# Mutating a minibinder against a DUF3299 domain-containing protein

The target is a DUF3299 domain-containing protein from Gammaproteobacteria.

Target sequence: MQNLFNLLFFSLALWSPLASSQDQGDVLEVDWVDLLSKADLDAIMNPPELTHDGYGWQDQLVESGEGEDYLKAMQSSDVNPDLVNKRILIPGFIVPTAYNDERKVTEFFLVPFFGACIHLPPPPPNQIIYVTYERGVQLDNFYDAHVVNGMLTSEMVENELATSAYRLEAEGVSLYSY

Starting binder: LLGRLRDIFIEYGGNKRRNARPIAERLARLSGRDVDEVERRLREAFERHPSPFFAVIAVAKELD

A model of the two together, with the target as the first chain:
């Protein structure tokens, strides 16, 4: 009984190295622009013609009908299907949503610029990633950018701070080196 | 060249203020263009775009 239990335990441990070798090859370095759908990028490249006072641009777009695609892009949750179910690496700023018992951040929004969702309007949902990281990251300050790597999926995540069209199951989180 | 846009968004949102000059310095370096010309493009894009974030994206794509 005892010897059989110990042999089975050792056999299971030896199997693990083969699974880990399948993880490494295909991490895509991604920019935030790559997360835009093609249609949203096209809309961004063709901004509406507005008066230069900047005031009342929403009313101008409604009256003309000319900015409809741009307005959609500003709130779009359309994803880039080429990046869904891919391992990616992307830099951004952490907006914490959950902590573990060690006071490490385990769930957060990743955003392309500091102050988004806090002092500034949120980016479009396709420019926000909801990240889970079971290990947790010690956040010494909110000004530091981080590089996040892991499996990117398409999933709507909404709370009081933001709406995200992407989810990432993080395998690593590290400080961005300037 | 994809990783280079990543650096631009960090500069836009990092310790630097959201202004045309620091972003233009990065874009000019990446594109081999004159920094004063890129800064002018960015200032014009900030005026044309309801979203300043989209203004930066648009200029970066034009220079790509």
């Amino acid at each position: 009984m005892q010897n059989l239990f110990n042999l089975l335990f050792f056999s299971l441990a030896l199997w693990s190295p083969l699974a880990s070798s399948q993880d490494q090859g295909d991490v895509l370095e991604v920019d935030w622009v790559d997360l835009l759908s093609k249609a949203d990028l096209d809309a961004i490249m063709n901004p509406p013609e507005l008066t230069h006072d900047g005031y009342g641009w929403q009313d101008q777009l409604v009256e003309s009908g000319e900015g409809e695609d741009y307005l959609k892009a500003m709130q779009s949750s359309d994803v880039n299907p080429d990046l869904v179910n891919k391992r990616i690496l992307i830099p951004g700023f952490i907006v914490p949503t959950a902590y573990n018992d060690e006071r490490k951040v385990t769930e957060f929004f990743l955003v392309p610029f500091f102050g988004a969702c806090i002092h500034l309007p949120p980016p479009p949902p396709n420019q926000i990633i909801y990240v889970t990281y079971e290990r947790g990251v010690q956040l010494d300050n909110f000004y530091d950018a981080h590089v996040v790597n892991g499996m990117l999926t398409s999933e709507m995540v909404e709370n009081e701070l933001a709406t995200s069209a992407y989810r990432l199951e993080a395998e690593g989180v590290s400080l961005y080196s300037y | 060249l994809l990783g280079r846009l990543r650096d631009i968004f960090i500069e836009y949102g990092g310790n630097k203020r959201r202004n045309a000059r620091p972003i233009a310095e990065r874009l000019a370096r990446l594109s081999g263009r004159d920094v004063d010309e890129v800064e002018r493009r960015l200032r014009e894009a900030f005026e044309r775009h309801p979203s300043p974030f989209f203004a930066v994206i648009a200029v970066a794509k034009e220079l790509d």

Every structure and every effect on binding described here is computed, not measured.

## Trial 1: F54M

On this prediction, F54M would make binding much weaker than in the starting design, which remains our template. The binder's Phe54, on helix 4, nestles among target Ile44, Tyr70, Ala73, Met74 and Pro124. With methionine there, the binder cannot be placed reliably. Both side chains are hydrophobic, so this pocket probably also needs the breadth and rigidity of a ring.

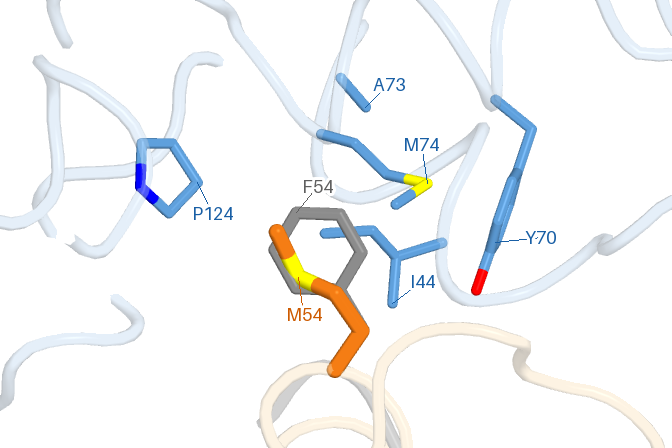
F54M, with the old side chain in gray, the new one in orange, and target Ile44, Tyr70, Ala73, Met74 and Pro124 in blue. Throughout, dashed lines are the polar contacts of just the one model drawn; the description keeps to bonds found in a majority of the models.

## Trial 2: G13L

G13L is flagged for lower predicted affinity and is dropped. Gly13, in a binder loop, only grazes target Phe93, Phe113 and Phe114. Leucine reaches target Leu120, but the binder shifts position, and the new hydrophobic contact apparently does not make up for the rearrangement.

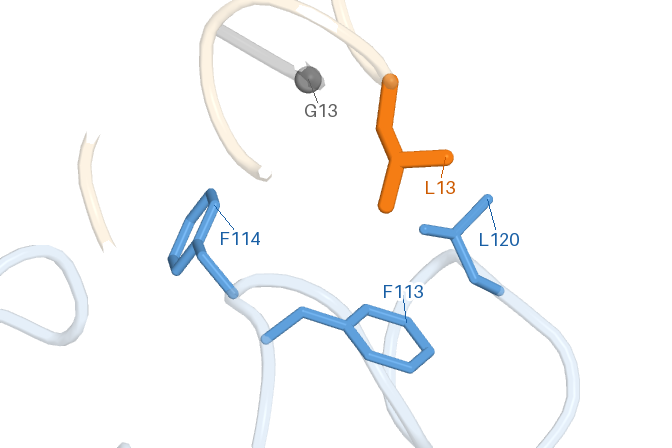
G13L near target Phe113, Phe114 and Leu120, with the old binder overlaid on the new pose.

## Trial 3: S51N

The model says S51N greatly weakens the interface, so serine stays. The binder's loop residue Ser51 makes a backbone hydrogen bond to target Tyr70, whereas asparagine merely brushes target Pro124. Binder Pro50 and Phe53 also lose target Leu50 and Phe113, respectively. New contacts with target Trp32 and Tyr178 do not appear to compensate.

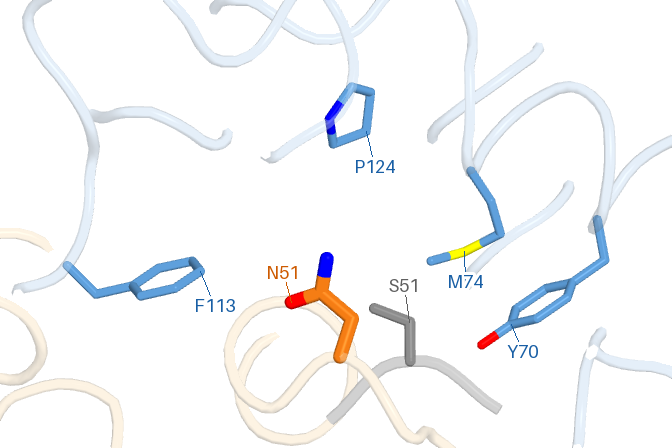
S51N with target Tyr70, Met74, Phe113 and Pro124.

## Trial 4: H49Y

Following H49Y, the binder is expected to bind far less tightly, and the template stands. His49, in the same binder loop, rests against target Pro47 and Tyr70 and hydrogen-bonds to the latter. The mutant has no dependable docked position. Tyrosine is longer and lacks the ring nitrogens of histidine, so it probably cannot reproduce that bonding geometry.

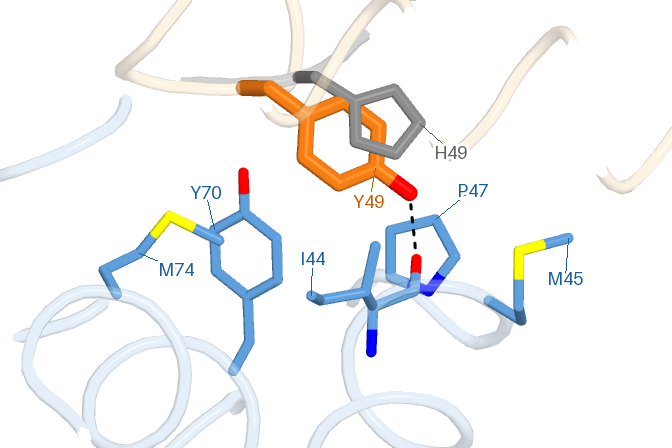
H49Y with target Ile44, Met45, Pro47, Tyr70 and Met74.

## Trial 5: R48Y

As a result of R48Y, predicted affinity falls sharply, so arginine is retained. Arg48, on binder helix 3, only skims target Pro47, Pro48 and Leu50, yet replacing it with tyrosine leaves the binding mode uncertain. Such light contacts do not explain so large a loss.

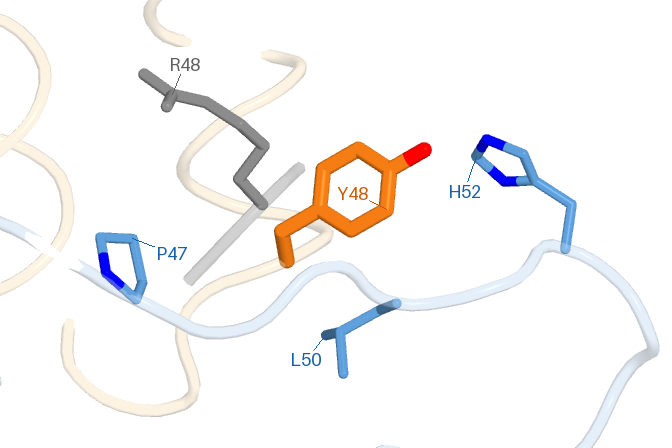
R48Y beside target Pro47, Leu50 and His52.

## Trial 6: G13Y

On this prediction, G13Y would make little difference to binding, and it is not adopted. The binder shifts, and where its Gly13 lay at the edge of the target's phenylalanines, tyrosine finds no consistent partner. Tyrosine is larger than leucine, so size alone cannot account for the loss in trial 2.

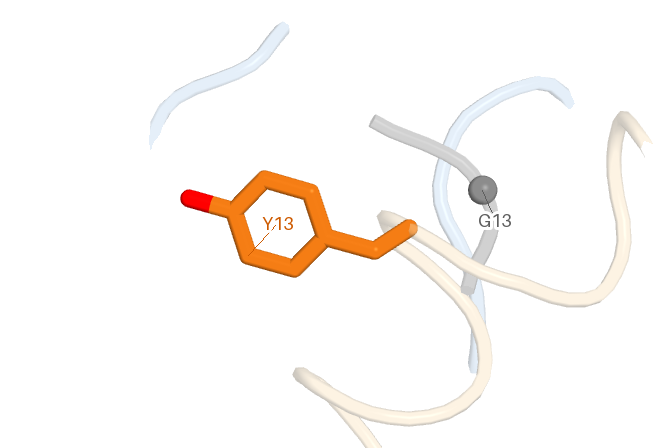
G13Y, with the old binder overlaid on the new pose and no target residue near enough to draw.

## Trial 7: S51D

The predicted affinity for S51D comes back essentially flat, leaving the template unchanged. The binder's Asp51 gives up the backbone hydrogen bond to target Tyr70 and sits loosely by that residue and Met74, while binder His49 gains target Ile44. Asparagine and aspartate both lose the bond, so its loss alone does not explain why S51N fares so poorly.

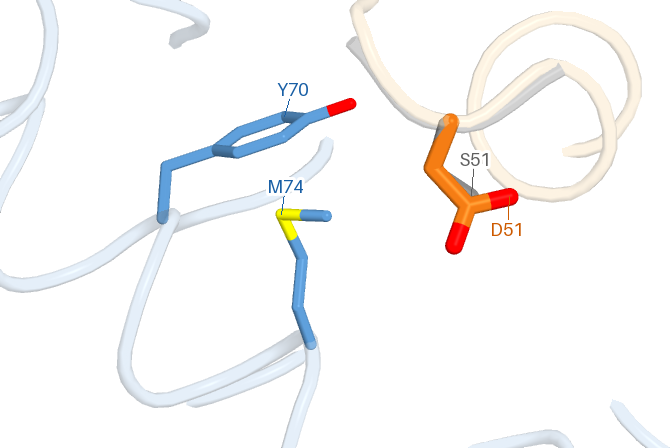
S51D beside target Tyr70 and Met74.

## Trial 8: F53Y

The model says F53Y strengthens the interface, and this design becomes the template. Phe53, on binder helix 4, lies against target Pro112, Phe113 and Gln127. Tyrosine keeps those contacts and adds a hydrogen bond to Gln127. The likely benefit is that the ring still fits while its new hydroxyl finds a polar partner beside a hydrophobic patch.

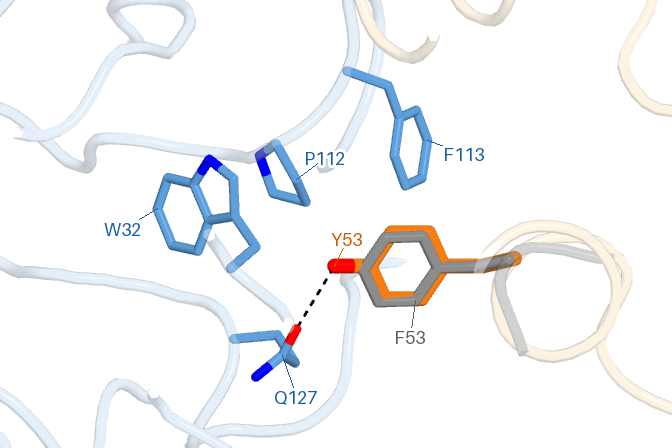
F53Y with target Trp32, Pro112, Phe113 and Gln127.

## Trial 9: R6K

Following R6K, the binder is expected to bind about as tightly as the template, which stays as it is. In this template, Arg6 on binder helix 1 leans on target Pro91 and Tyr176. Lysine preserves the positive charge and the Tyr176 contact, and losing Pro91 seems to cost little here.

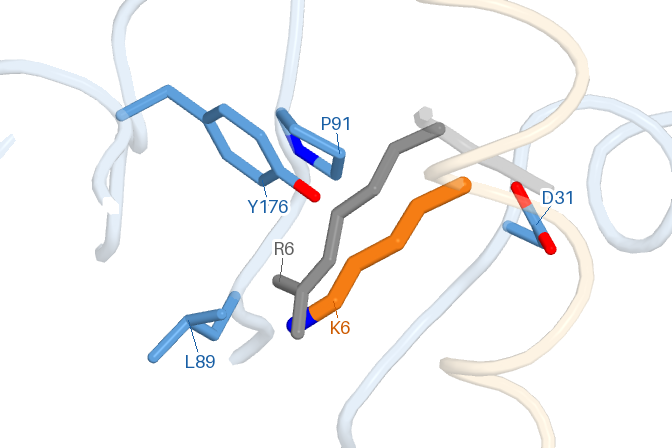
R6K with target Asp31, Leu89, Pro91 and Tyr176.

## Trial 10: E62M

With E62M, predicted affinity holds about level, so the mutation is left out. Glu62, on binder helix 4, hardly reaches target Met45. Methionine settles against it, and binder Leu2 picks up target Leu89. Pairing two methionines is chemically reasonable, but the added contact brings no clear gain.

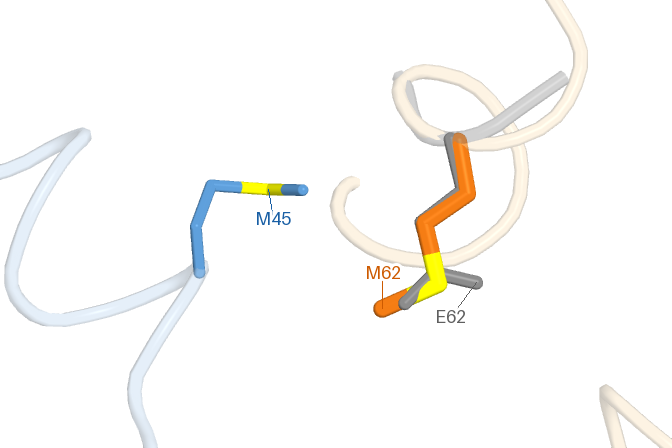
E62M next to target Met45.

## Trial 11: K16M

On this prediction, K16M would make binding stronger, and it joins F53Y in the template. Lys16, on binder helix 2, has no lasting contact with the target, whereas methionine lies against target Phe113. A flexible, uncharged thioether suits an aromatic surface, which plausibly contributes to the gain.

The wider interface adjusts too. Binder Pro50 trades target Leu50 for Pro48, binder Ile57 trades target Leu36 for Ile44, binder Ala58 gains target Met45, and binder Tyr12 lets go of Phe113. The benefit may therefore not be entirely local.

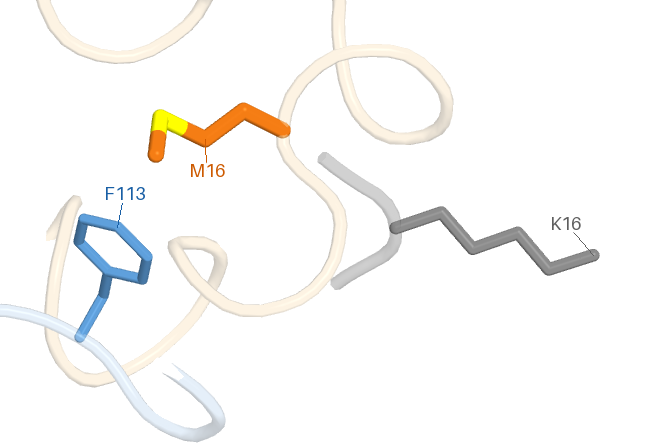
K16M beside target Phe113, with the old binder overlaid on the new pose.

## Trial 12: L5F

L5F is flagged for a drop in predicted affinity and is discarded. Leu5, on binder helix 1, makes a backbone hydrogen bond to target Asp31. Phenylalanine instead meets target Val33, which binder Leu2 no longer reaches, and binder Pro50 loses target Pro48. The ring seems to take over a neighbor's contact at the price of a hydrogen bond.

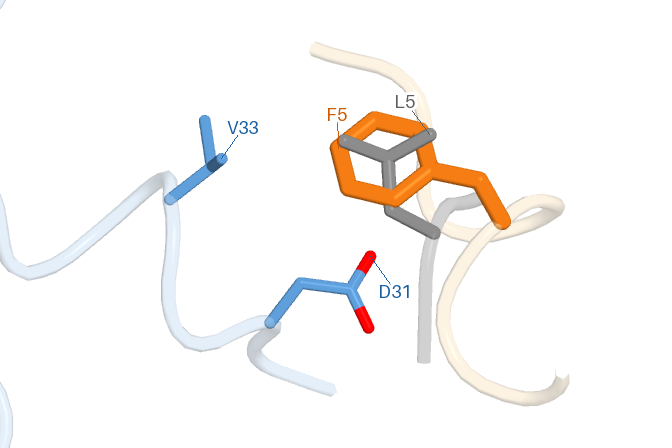
L5F with target Asp31 and Val33.

## Trial 13: I10R

The model says I10R severely weakens the interface, so isoleucine stays. Ile10, on binder helix 1, fits among target Pro91, Phe93, Ala145, Tyr176 and Tyr178. Arginine keeps only Phe93, and the backbone hydrogen bonds from binder Leu5 and Arg6 to target Asp31 disappear. This largely nonpolar pocket probably cannot accommodate a long, charged side chain, and the disturbance appears to spread along the helix.

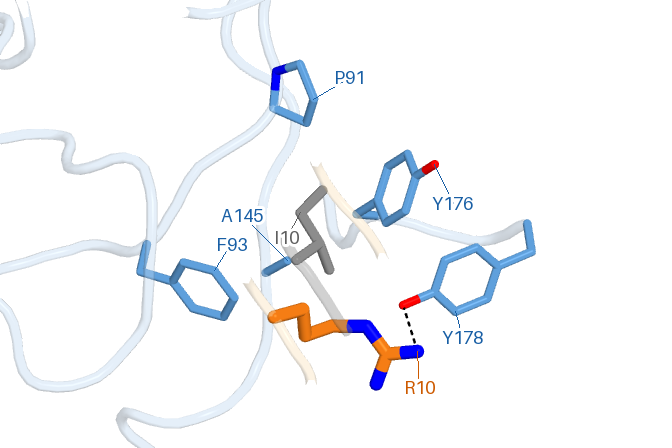
I10R with target Pro91, Phe93, Ala145, Tyr176 and Tyr178.

## Trial 14: R6K

Following R6K, now made on the F53Y+K16M template, the binder is expected to bind more tightly, and the mutation is carried forward. Here binder Arg6 hydrogen-bonds to the backbone of target Val30, makes a backbone hydrogen bond to Asp31 and touches Pro91. Lysine gives up the Val30 bond, keeps the others and also nestles against Asp31, while binder Ile10 gains target Gly92.

The shorter cation may seat better beside the acidic Asp31. The same mutation is neutral in trial 9, before K16M, so its value appears to depend on the surrounding design.

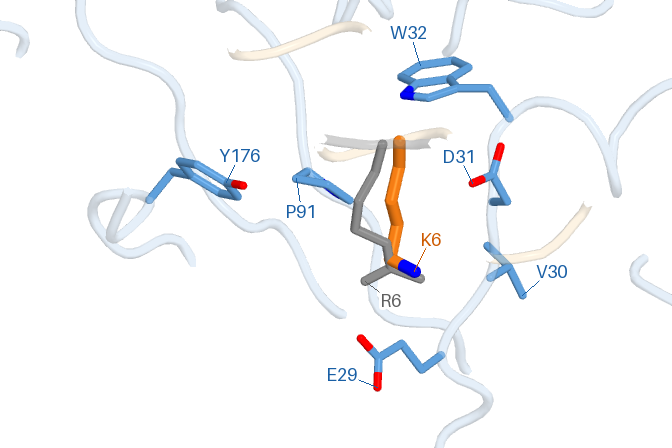
R6K with target Glu29, Val30, Asp31, Trp32, Pro91 and Tyr176.

## Trial 15: G13F

As a result of G13F, predicted affinity decreases steeply, and glycine remains. Phenylalanine turns the binder's glancing approach to target Phe113 and Phe114 into real packing. However, binder Lys6 no longer rests against target Asp31, and binder Ile10 loses target Pro91 and Gly92. Engaging the aromatic patch from this loop may unseat helix 1.

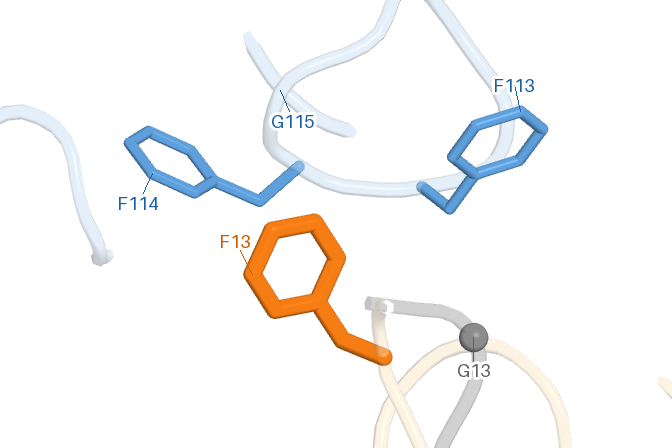
G13F beside target Phe113, Phe114 and Gly115.

## Trial 16: L2M

On this prediction, L2M would leave binding much the same, so the template keeps leucine. Leu2, at the binder's N-terminal end, sits against target Val33, while methionine only brushes Asp31, Val33 and Leu41. Binder Leu5 picks up Val33 and binder Arg4 gains a backbone hydrogen bond to Asp31, which may offset the looser fit.

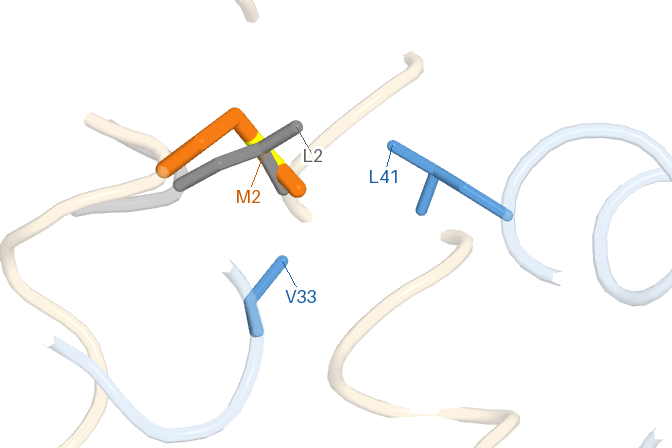
L2M near target Val33 and Leu41.

## Trial 17: Y53V

The predicted affinity for Y53V comes back far lower, and tyrosine stays. Binder Tyr53 contacts target Pro112, Phe113 and Gln127, with a hydrogen bond to the last, but valine scarcely reaches Phe113. Binder Met16 also loses Phe113, and binder Phe54 loses target Pro124. A short, branched side chain probably cannot fill the ring's space or support the neighboring contacts.

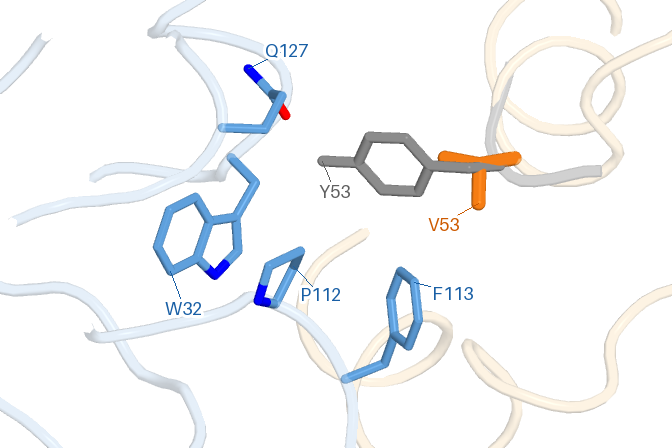
Y53V with target Trp32, Pro112, Phe113 and Gln127.

## Trial 18: F9M

The model says F9M leaves the interface about as strong as before, and it is not taken up. On binder helix 1, phenylalanine and methionine both make only faint contact with target Pro112 and Phe113. The same swap is very costly at binder position 54, which suggests that a ring matters more where the target encloses it.

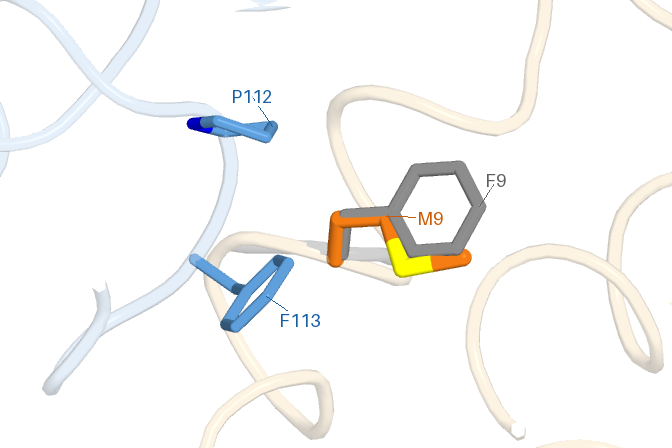
F9M near target Pro112 and Phe113.

## The resulting design

The best design is R6K+K16M+F53Y, predicted to bind far better than the starting binder, with a confidently modelled interface.

Final binder: LLGRLKDIFIEYGGNMRRNARPIAERLARLSGRDVDEVERRLREAFERHPSPYFAVIAVAKELD

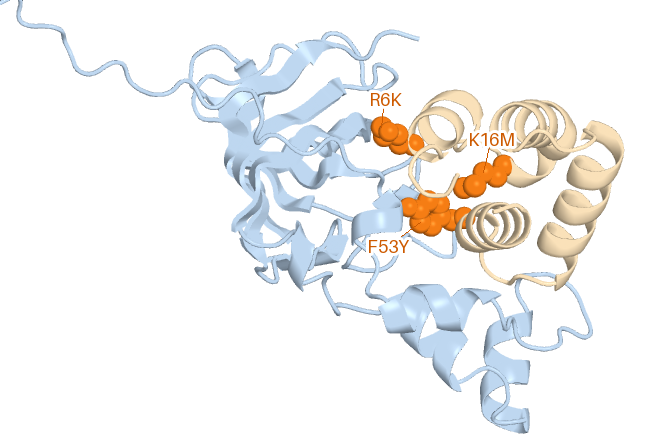
The final complex, with the target in pale blue, the binder in pale orange and the side chains from R6K+K16M+F53Y as orange spheres.

## What this target wants from a binder

The predictions favor well-fitted hydrophobic anchors: isoleucine at binder position 10 for the target pocket around Pro91, Phe93 and Tyr176, and phenylalanine at binder position 54 for the pocket around Ile44, Tyr70 and Met74. At binder position 53 they favor tyrosine, whose ring covers target Pro112 and Phe113 while it hydrogen-bonds to Gln127. Methionine at binder position 16 adds contact with Phe113, and with it in place, lysine is preferred to arginine at position 6, beside target Asp31.

They also favor preserving binder Arg48, His49 and Pro50, which face target Pro47, Tyr70 and their neighbors, although Pro50 itself is untested. Binder position 51 accepts serine or aspartate, while methionine at position 2, 9 or 62 makes little predicted difference.

The binder changes to avoid, on these predictions, are arginine at 10, loss of the ring at 53 or 54, tyrosine at 48 or 49, asparagine at 51 and phenylalanine at 5. Nothing tried at 13 improves on glycine. A new hydrophobic contact is worth judging by what happens to the existing anchors as well as by what it touches.